# A helical minibinder against a Streptomyces HU family protein

The target is an HU family DNA-binding protein from Streptomyces: MKKPTPIDARLTTTRLIAVVAADCGIPFPKAHEVVMATFDVIARAAAAGHDVAVTNFGTWLSSTAASRKARNPTNDKPVLVPAHQRVRFRVSPHLMDAVRRRDPEATIRKAPKGSKSPAAAATTTPAAE

The starting design is a minibinder of 63 residues: SNSEESAIMIMILKKLLQQLFKESDEIFKRNGKSPEGQKEIQELDEMIMMVMMMIYEEMEKLQ

Here is the predicted structure of the unmutated complex.
């Protein structure tokens, strides 16, 4: 049961890697390799036009907008909007809920089975609301 | 000796690391919202990364 490193300031790439190293109990160079490889894989997938989904975190959505014709509203003449590629990030509801609660121990990991709603539902003290 | 040289190098690198972190924090306070300040912070972060790697490399020599 590891206590996560408190996050008390903006994280740069290096500081993010240092926190991962501390939380995982591994040397900084190993954390650097794994973290950078993770984002490299995401970048390659997006560049190839593929989505990347991370459960309870979010999804990188890769797409190509086709070229299209439009009208200049000033002179009503046609103008070409060229094709272009896009990537967007969609935050998961799980992550957004943690942000709204300002949870200092937010995690994307799923709780162990013994902590799930069946145990809470079966043993719930009546709520006085 | 080799272990003494590594210990001295680690001390020097840690002092440099402290200076780089301090400079990065100062730029963030002064100019952290601007694109120019963000670029300077990124460049410092790359140097900090390199110094962190050098410290761990020297620490392995003490093993």
């Amino acid at each position: 049961m590891k206590k996560p490193t408190p996050i008390d300031a903006r994280l740069t790439t290096t500081r993010l890697i240092a926190v991962v190293a501390a939380d995982c109990g591994i040397p900084f160079p190993k954390a650097h390799e794994v973290v950078m490889a993770t984002f490299d894989v995401i970048a390659r997938a997006a560049a190839a036009g593929h989505d990347v989904a991370v459960t309870n975190f979010g999804t990188w959505l890769s797409s190509t907008a086709a070229s299209r014709k439009a009208r200049n509203p000033t002179n009503d003449k046609p103008v070409l909007v060229p094709a272009h590629q896009r990537v967007r990030f969609r935050v998961s509801p799980h992550l957004m809920d943690a942000v709204r609660r300002r949870d200092p121990e937010a995690t994307i990991r799923k709780a162990p089975k013994g902590s799930k709603s069946p145990a809470a539902a079966a043993t719930t003290t009546p709520a006085a609301e | 000796s080799n272990s003494e040289e590594s210990a001295i190098m680690i001390m020097i690198l840690k002092k440099l690391l402290q200076q780089l972190f301090k400079e990065s924090d100062e730029i963030f306070k002064r100019n952290g919202k601007s694109p120019e300040g963000q670029k300077e912070i990124q460049e410092l972060d790359e140097m900090i990364m390199m110094v962190m790697m050098m410290i761990y490399e020297e620490m392995e020599k003490l093993q």

The site has two neighbouring parts. One runs from a loop carrying target Arg10 and Thr12 into a helix carrying Thr14, Arg15, Ile17 and Ala18, and is rich in hydroxyls and positive charge. The other is a surface of rings, formed by target Pro27, Phe28, Pro29 and His32. The binder's first helix faces the arginines, while its second runs past the threonines and on to the rings. Both chains have a Phe28, so the two need keeping apart.

All structures and binding outcomes here are computational predictions, and none comes from an assay. Each variant is made from, and compared with, the best design so far, called the parent sequence.

## The ring surface and the Arg10 loop

The first variant is Met53Tyr, on the binder's second helix, where the methionine lies against target Phe28, Pro29 and His32. The model says this edit strengthens the interface, and it enters the parent sequence.

The tyrosine keeps the same neighbours and adds a hydrogen bond to target His32. Nearby, binder Ile48 comes into contact with target Thr14, while binder Met49 loses touch with target Ile17. The likely reason for the gain is that tyrosine offers both a flat face to the rings and a polar tip to the histidine.

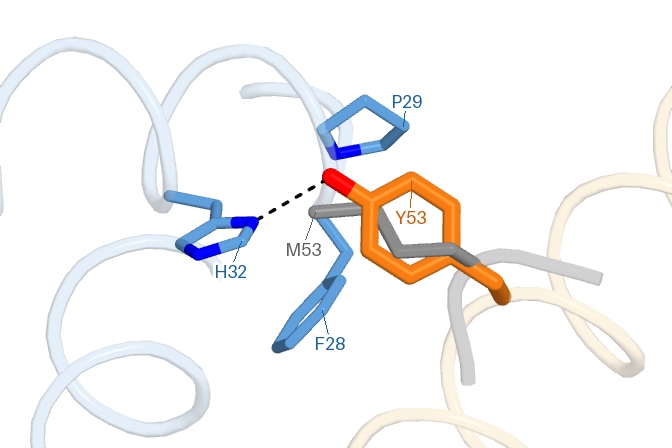
Met53Tyr beside target Phe28, Pro29 and His32, with the old side chain in gray, the new one in orange and the target's residues in blue. Dashes in these pictures mark polar contacts in a single prediction; the description keeps to bonds found in a majority of the models.

Phe28Met + Ile41Lys + Tyr56Met alters both ends of the interface. In the parent sequence, binder Phe28 and Ile41, one from each helix, rest against target Arg10, and binder Tyr56 covers target Pro27 and Pro29. This variant is one to drop, as it is predicted to bind far worse.

The model cannot place it reliably on the target, so there are no new contacts to read. A lysine beside Arg10 could be repelled, and two aromatic rings give way to flexible chains, but these effects cannot be separated.

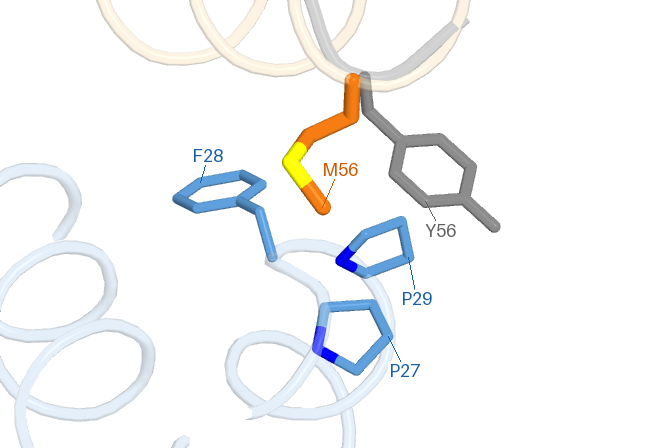
Tyr56Met near target Pro27, Phe28 and Pro29, with the variant laid onto the parent's pose.

## The threonines and the middle of the second helix

Asp45Lys replaces a binder aspartate that nestles against target Thr12 and Thr14 and hydrogen-bonds to both, with backbone groups also taking part at Thr14. The edit makes predicted binding much weaker and is discarded.

No dependable bound arrangement emerges. A short carboxylate suits the start of a helix, where backbone amides and, here, threonine hydroxyls can donate hydrogen bonds. Lysine's side chain cannot accept them, and it probably also brings positive charge too near the target's arginines.

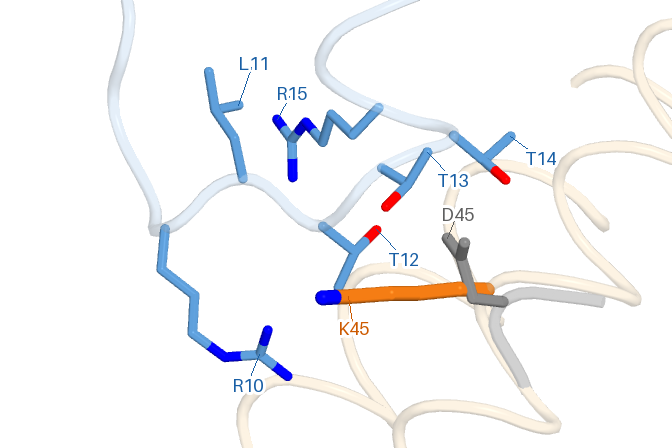
Asp45Lys laid onto the parent's pose, with target Arg10, Leu11, Thr12, Thr13, Thr14 and Arg15.

Further along the helix comes Met49Gln + Met52Phe + Tyr53Trp. Binder Met49 spans target Thr14, Phe28 and His32, binder Met52 touches target Ala18 and Phe28, and binder Tyr53 sits on the rings, bonded to His32. Here the edits lower predicted binding, and the parent sequence stands.

The variant's position on the target is uncertain. Glutamine puts a polar amide where a greasy chain was, and the two larger side chains may crowd the surface, with tryptophan also giving up the tyrosine hydroxyl. Any of these could contribute.

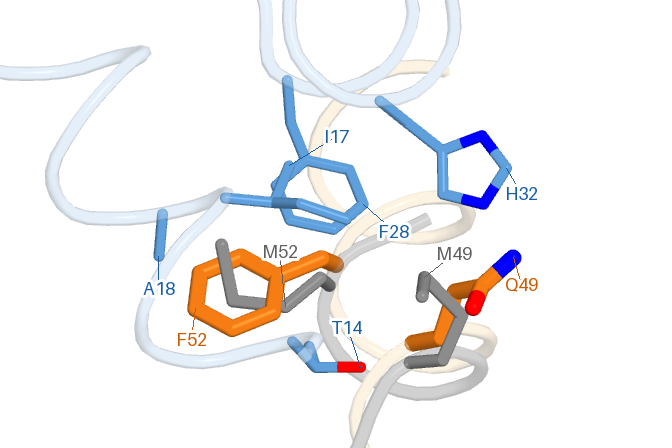
Met49Gln and Met52Phe with target Thr14, Ile17, Ala18, Phe28 and His32.

## The first helix and the arginines

Phe28Ile changes the binder ring that leans on target Arg10. With this edit, affinity is expected to stay about where it is, so the parent sequence keeps its phenylalanine.

Isoleucine still meets Arg10. That suggests a hydrophobic side chain against the arginine is enough here, and that the ring itself adds little.

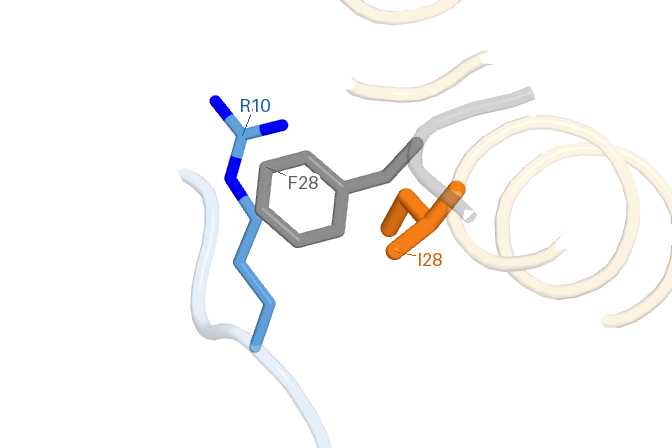
Binder Phe28Ile beside target Arg10.

Phe21Arg + Asp25Met + Phe28Gln rewrites the contact face of the first helix. Binder Phe21 lies along target Arg15, binder Asp25 forms a salt bridge with that same arginine, and binder Phe28 meets target Arg10. The predicted effect on affinity is severely detrimental, and none of the edits is kept.

The model finds no convincing way to dock this variant. Removing the acid and adding a positive charge next to Arg15 plausibly turns attraction into repulsion, though the loss of both phenylalanines may matter too.

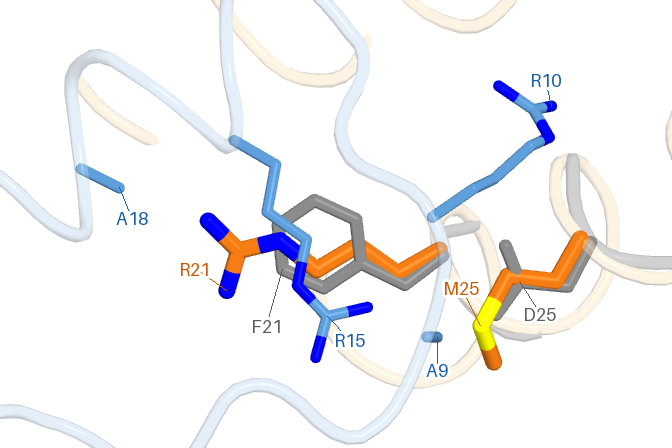
Asp25Met and Phe21Arg laid onto the parent's pose, with target Ala9, Arg10, Arg15 and Ala18.

## Around target Thr14

Ile48Leu moves a branch point in a second-helix side chain that touches target Thr14. The model says the interface is stronger for it, and Leu48 joins Tyr53 in the parent sequence.

Leucine touches the same threonine, so the contacts do not explain the gain. It may fit more comfortably, or its greater preference for helices may steady this stretch of the binder.

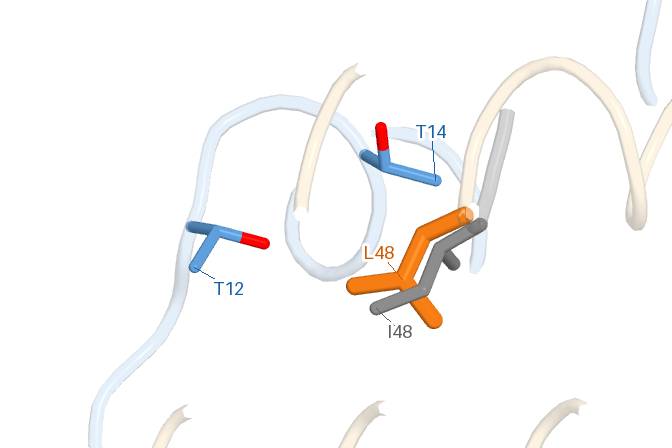
Ile48Leu with target Thr12 and Thr14.

Asp45Glu + Glu46Lys + Tyr53Glu involves the binder aspartate bonded to target Thr12 and Thr14, its neighbour with no steady target contact, and the tyrosine on target Phe28, Pro29 and His32. The variant is dropped, with far worse computed binding.

Its placement is too uncertain to show contacts. Glutamate at 45 keeps the charge but may overreach the threonines, while glutamate at 53 takes away the aromatic face. Neither can be blamed alone, and the new lysine is not cleared either.

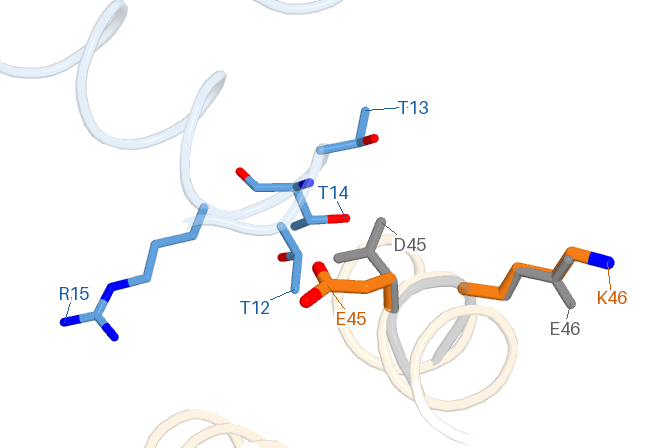
Asp45Glu and Glu46Lys laid onto the parent's pose, with target Thr12, Thr13, Thr14 and Arg15.

## The binder surface around the interface

Lys39Arg alters a residue early in the second helix that has no lasting contact with the target. It makes predicted binding essentially no different and is not carried forward. The arginine finds no partner either, and the charge is unchanged.

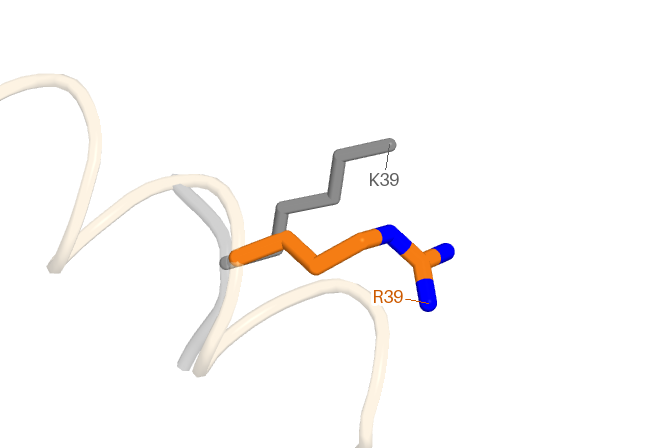
Lys39Arg, with no target residue close enough to be drawn.

Glu57Asp shortens an acid late in the same helix, also without a regular partner on the target. Here computed binding holds steady, and Glu57 stays. Although it is next to binder Tyr56, the aspartate does not engage the target, which probably explains the indifference.

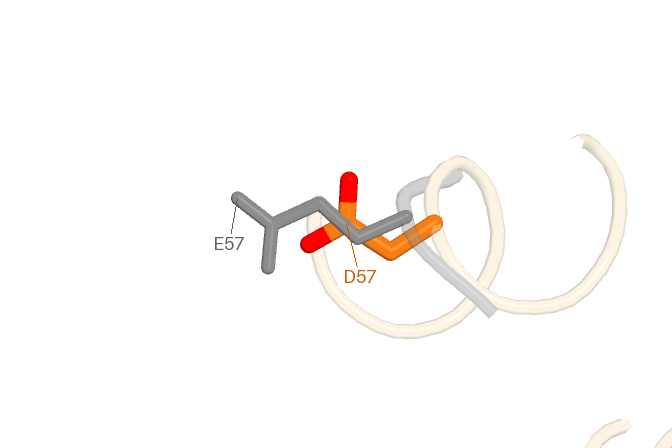
Glu57Asp, with no target residue near enough to show.

Lys15Arg falls on the binder's first helix, at a lysine that makes no consistent target contact. With this swap, modelled affinity stays roughly put, as does the parent sequence. The new arginine likewise remains free of the target and carries the same charge.

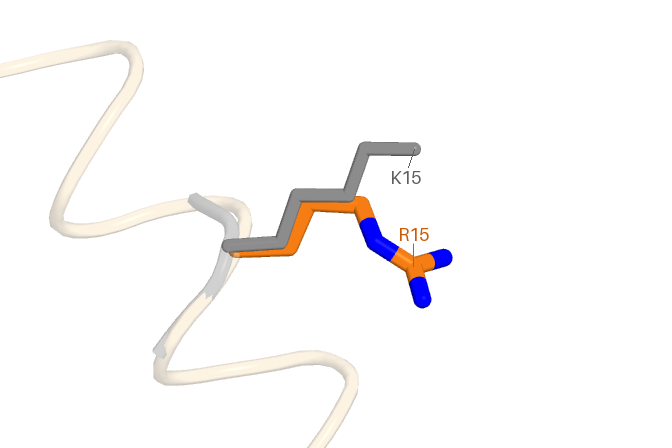
Binder Lys15Arg, with no target residue within drawing range.

Gln42Glu adds a negative charge a turn before binder Asp45, where the glutamine has no stable hold on the target. No real effect on affinity is expected, and the edit is left behind. The glutamate forms no lasting contact, so an extra acid seems to bring little without a partner, even at a site bearing arginines.

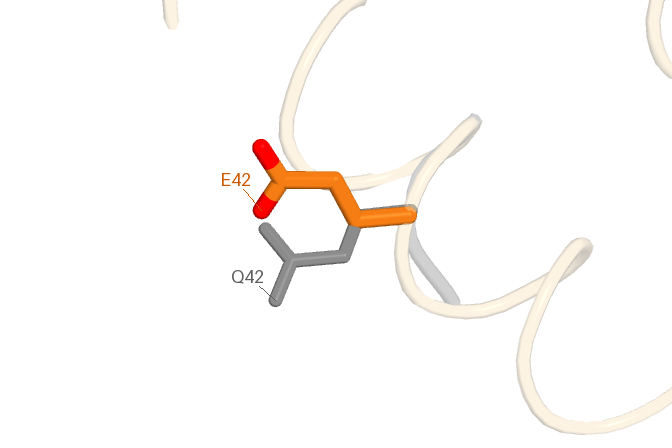
Gln42Glu, with no target residue close enough to appear.

## Packing against the arginines and the rings

Phe28Ile + Ile41Gln + Tyr56Phe returns to the binder pair resting on target Arg10 and the tyrosine over target Pro27 and Pro29. The model says the combination weakens the interface, so it is set aside.

Ile28 still touches Arg10, Gln41 now hydrogen-bonds to it, and Phe56 covers the same prolines. Since Phe28Ile alone was neutral in an earlier parent, suspicion falls on the other two edits. The new hydrogen bond may not repay the hydrophobic packing lost at 41, or position 56 may prefer a ring with a polar group.

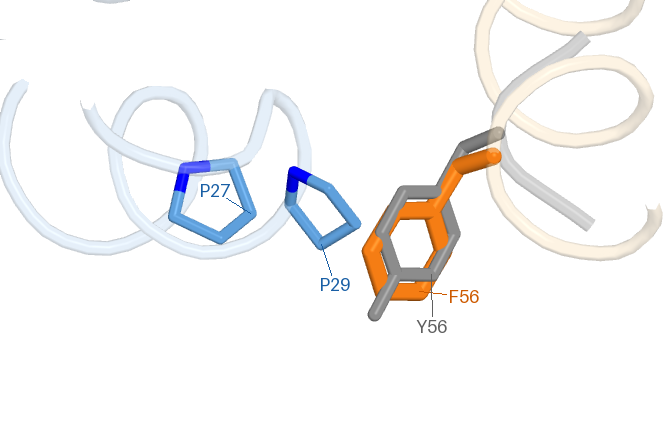
Tyr56Phe with target Pro27 and Pro29.

Met52Leu replaces a binder methionine that, in the current parent, lies against target Phe28. This variant is predicted to bind worse and is dropped.

Leucine still reaches that ring, so the contacts alone give no explanation. The longer, unbranched methionine may simply mould to it better.

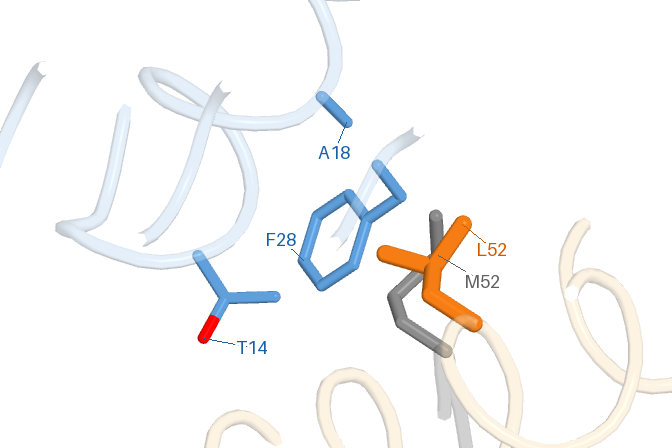
Met52Leu with target Thr14, Ala18 and Phe28.

Phe21Met exchanges the first-helix ring lying along target Arg15 for a flexible chain. It makes predicted binding stronger, and Met21 passes into the parent sequence.

The methionine has the same partner, and no new contact accounts for the gain. Perhaps it follows the aliphatic stem of Arg15 more closely while leaving room for the salt bridge with binder Asp25.

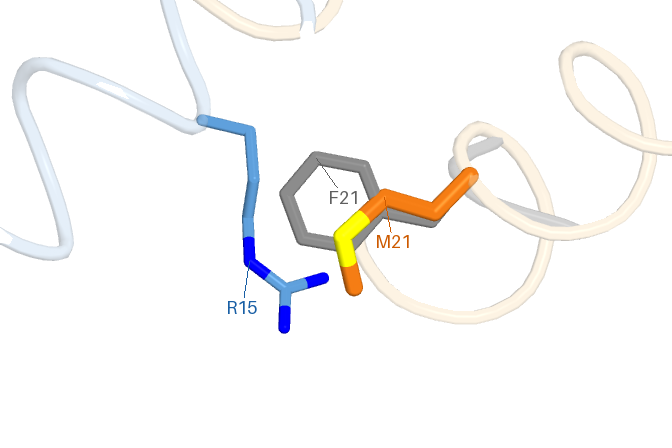
Phe21Met beside target Arg15.

## The proline edge and the binder's tail

Leu17Ala + Glu40Arg + Tyr56His combines two binder positions that lack steady target contacts, one on each helix, with the tyrosine over target Pro27 and Pro29. Here the edits raise predicted binding, and all three are carried forward.

His56 stays on Pro29 but no longer reaches Pro27, and neither Ala17 nor Arg40 engages the target. The contacts do not explain the improvement, and no single edit can take the credit. Contact with Pro27 does appear dispensable in this combination.

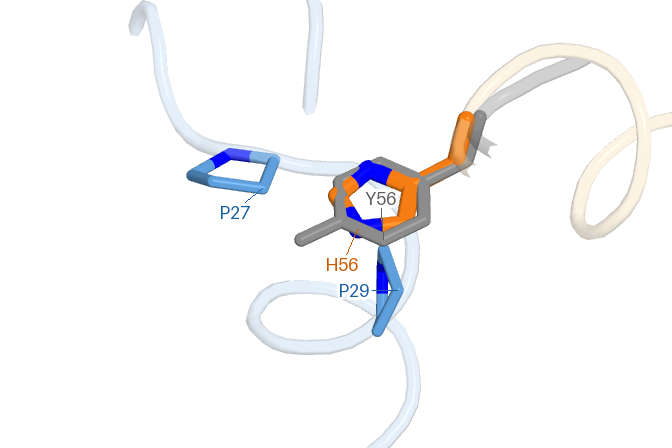
Tyr56His with target Pro27 and Pro29.

Leu62Ile changes the binder's penultimate residue, which has no settled contact with the target. Affinity is predicted to stay much the same, and the leucine is retained. Isoleucine makes no contact either, as one might expect of a conservative swap outside the interface.

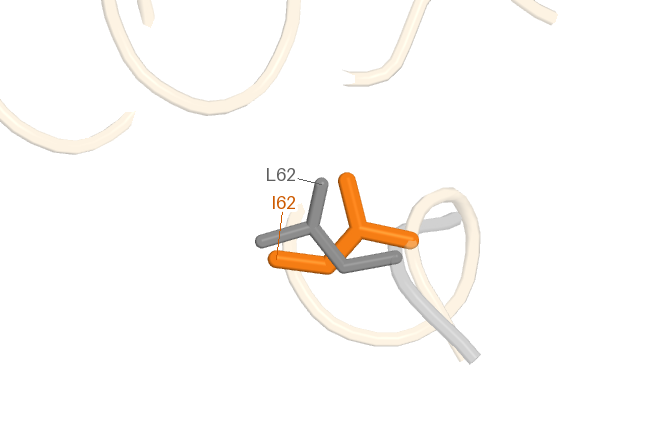
Leu62Ile, with no target residue near enough to be drawn.

## The whole interface

The best design carries Leu17Ala + Phe21Met + Glu40Arg + Ile48Leu + Met53Tyr + Tyr56His. It is predicted to bind far better than the starting design, and its interface is modelled with confidence.

Its sequence is: SNSEESAIMIMILKKLAQQLMKESDEIFKRNGKSPEGQKRIQELDEMLMMVMYMIHEEMEKLQ

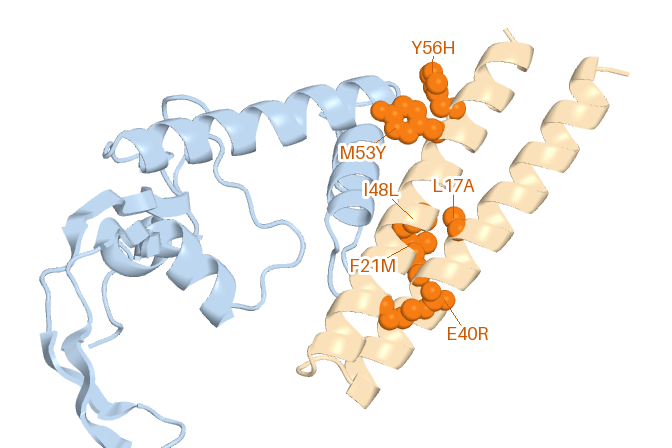
The whole final complex, with the target in pale blue, the binder in pale orange and the side chains that differ from the start as orange spheres.

The predictions favor a binder with aspartate at 45, hydrogen-bonded to target Thr12 and Thr14, followed by a hydrophobic stripe along the second helix. In that stripe, leucine at 48 meets target Thr14 and Arg15, methionine at 49 spans target Thr14, Phe28 and His32, and methionine at 52 rests on target Phe28. Tyrosine at 53 covers the rings and bonds to target His32. At 56, a ring with some polarity seems to suit target Pro29, though that position was only ever changed alongside others.

For the target's arginines, the favored design offers hydrophobic support and a well-placed acid. Binder Met21 and Asp25 hold target Arg15, while binder Ile41 and either phenylalanine or isoleucine at 28 lie against target Arg10.

The predictions argue directly against lysine at 45 and leucine at 52. Less certainly, because the evidence comes from combined edits, they discourage positive charges facing the arginines, losing Asp25, lengthening Asp45, placing glutamine or glutamate at the packing positions, and putting bulkier rings at 52 and 53. Conservative swaps outside the contact face leave predicted binding about the same.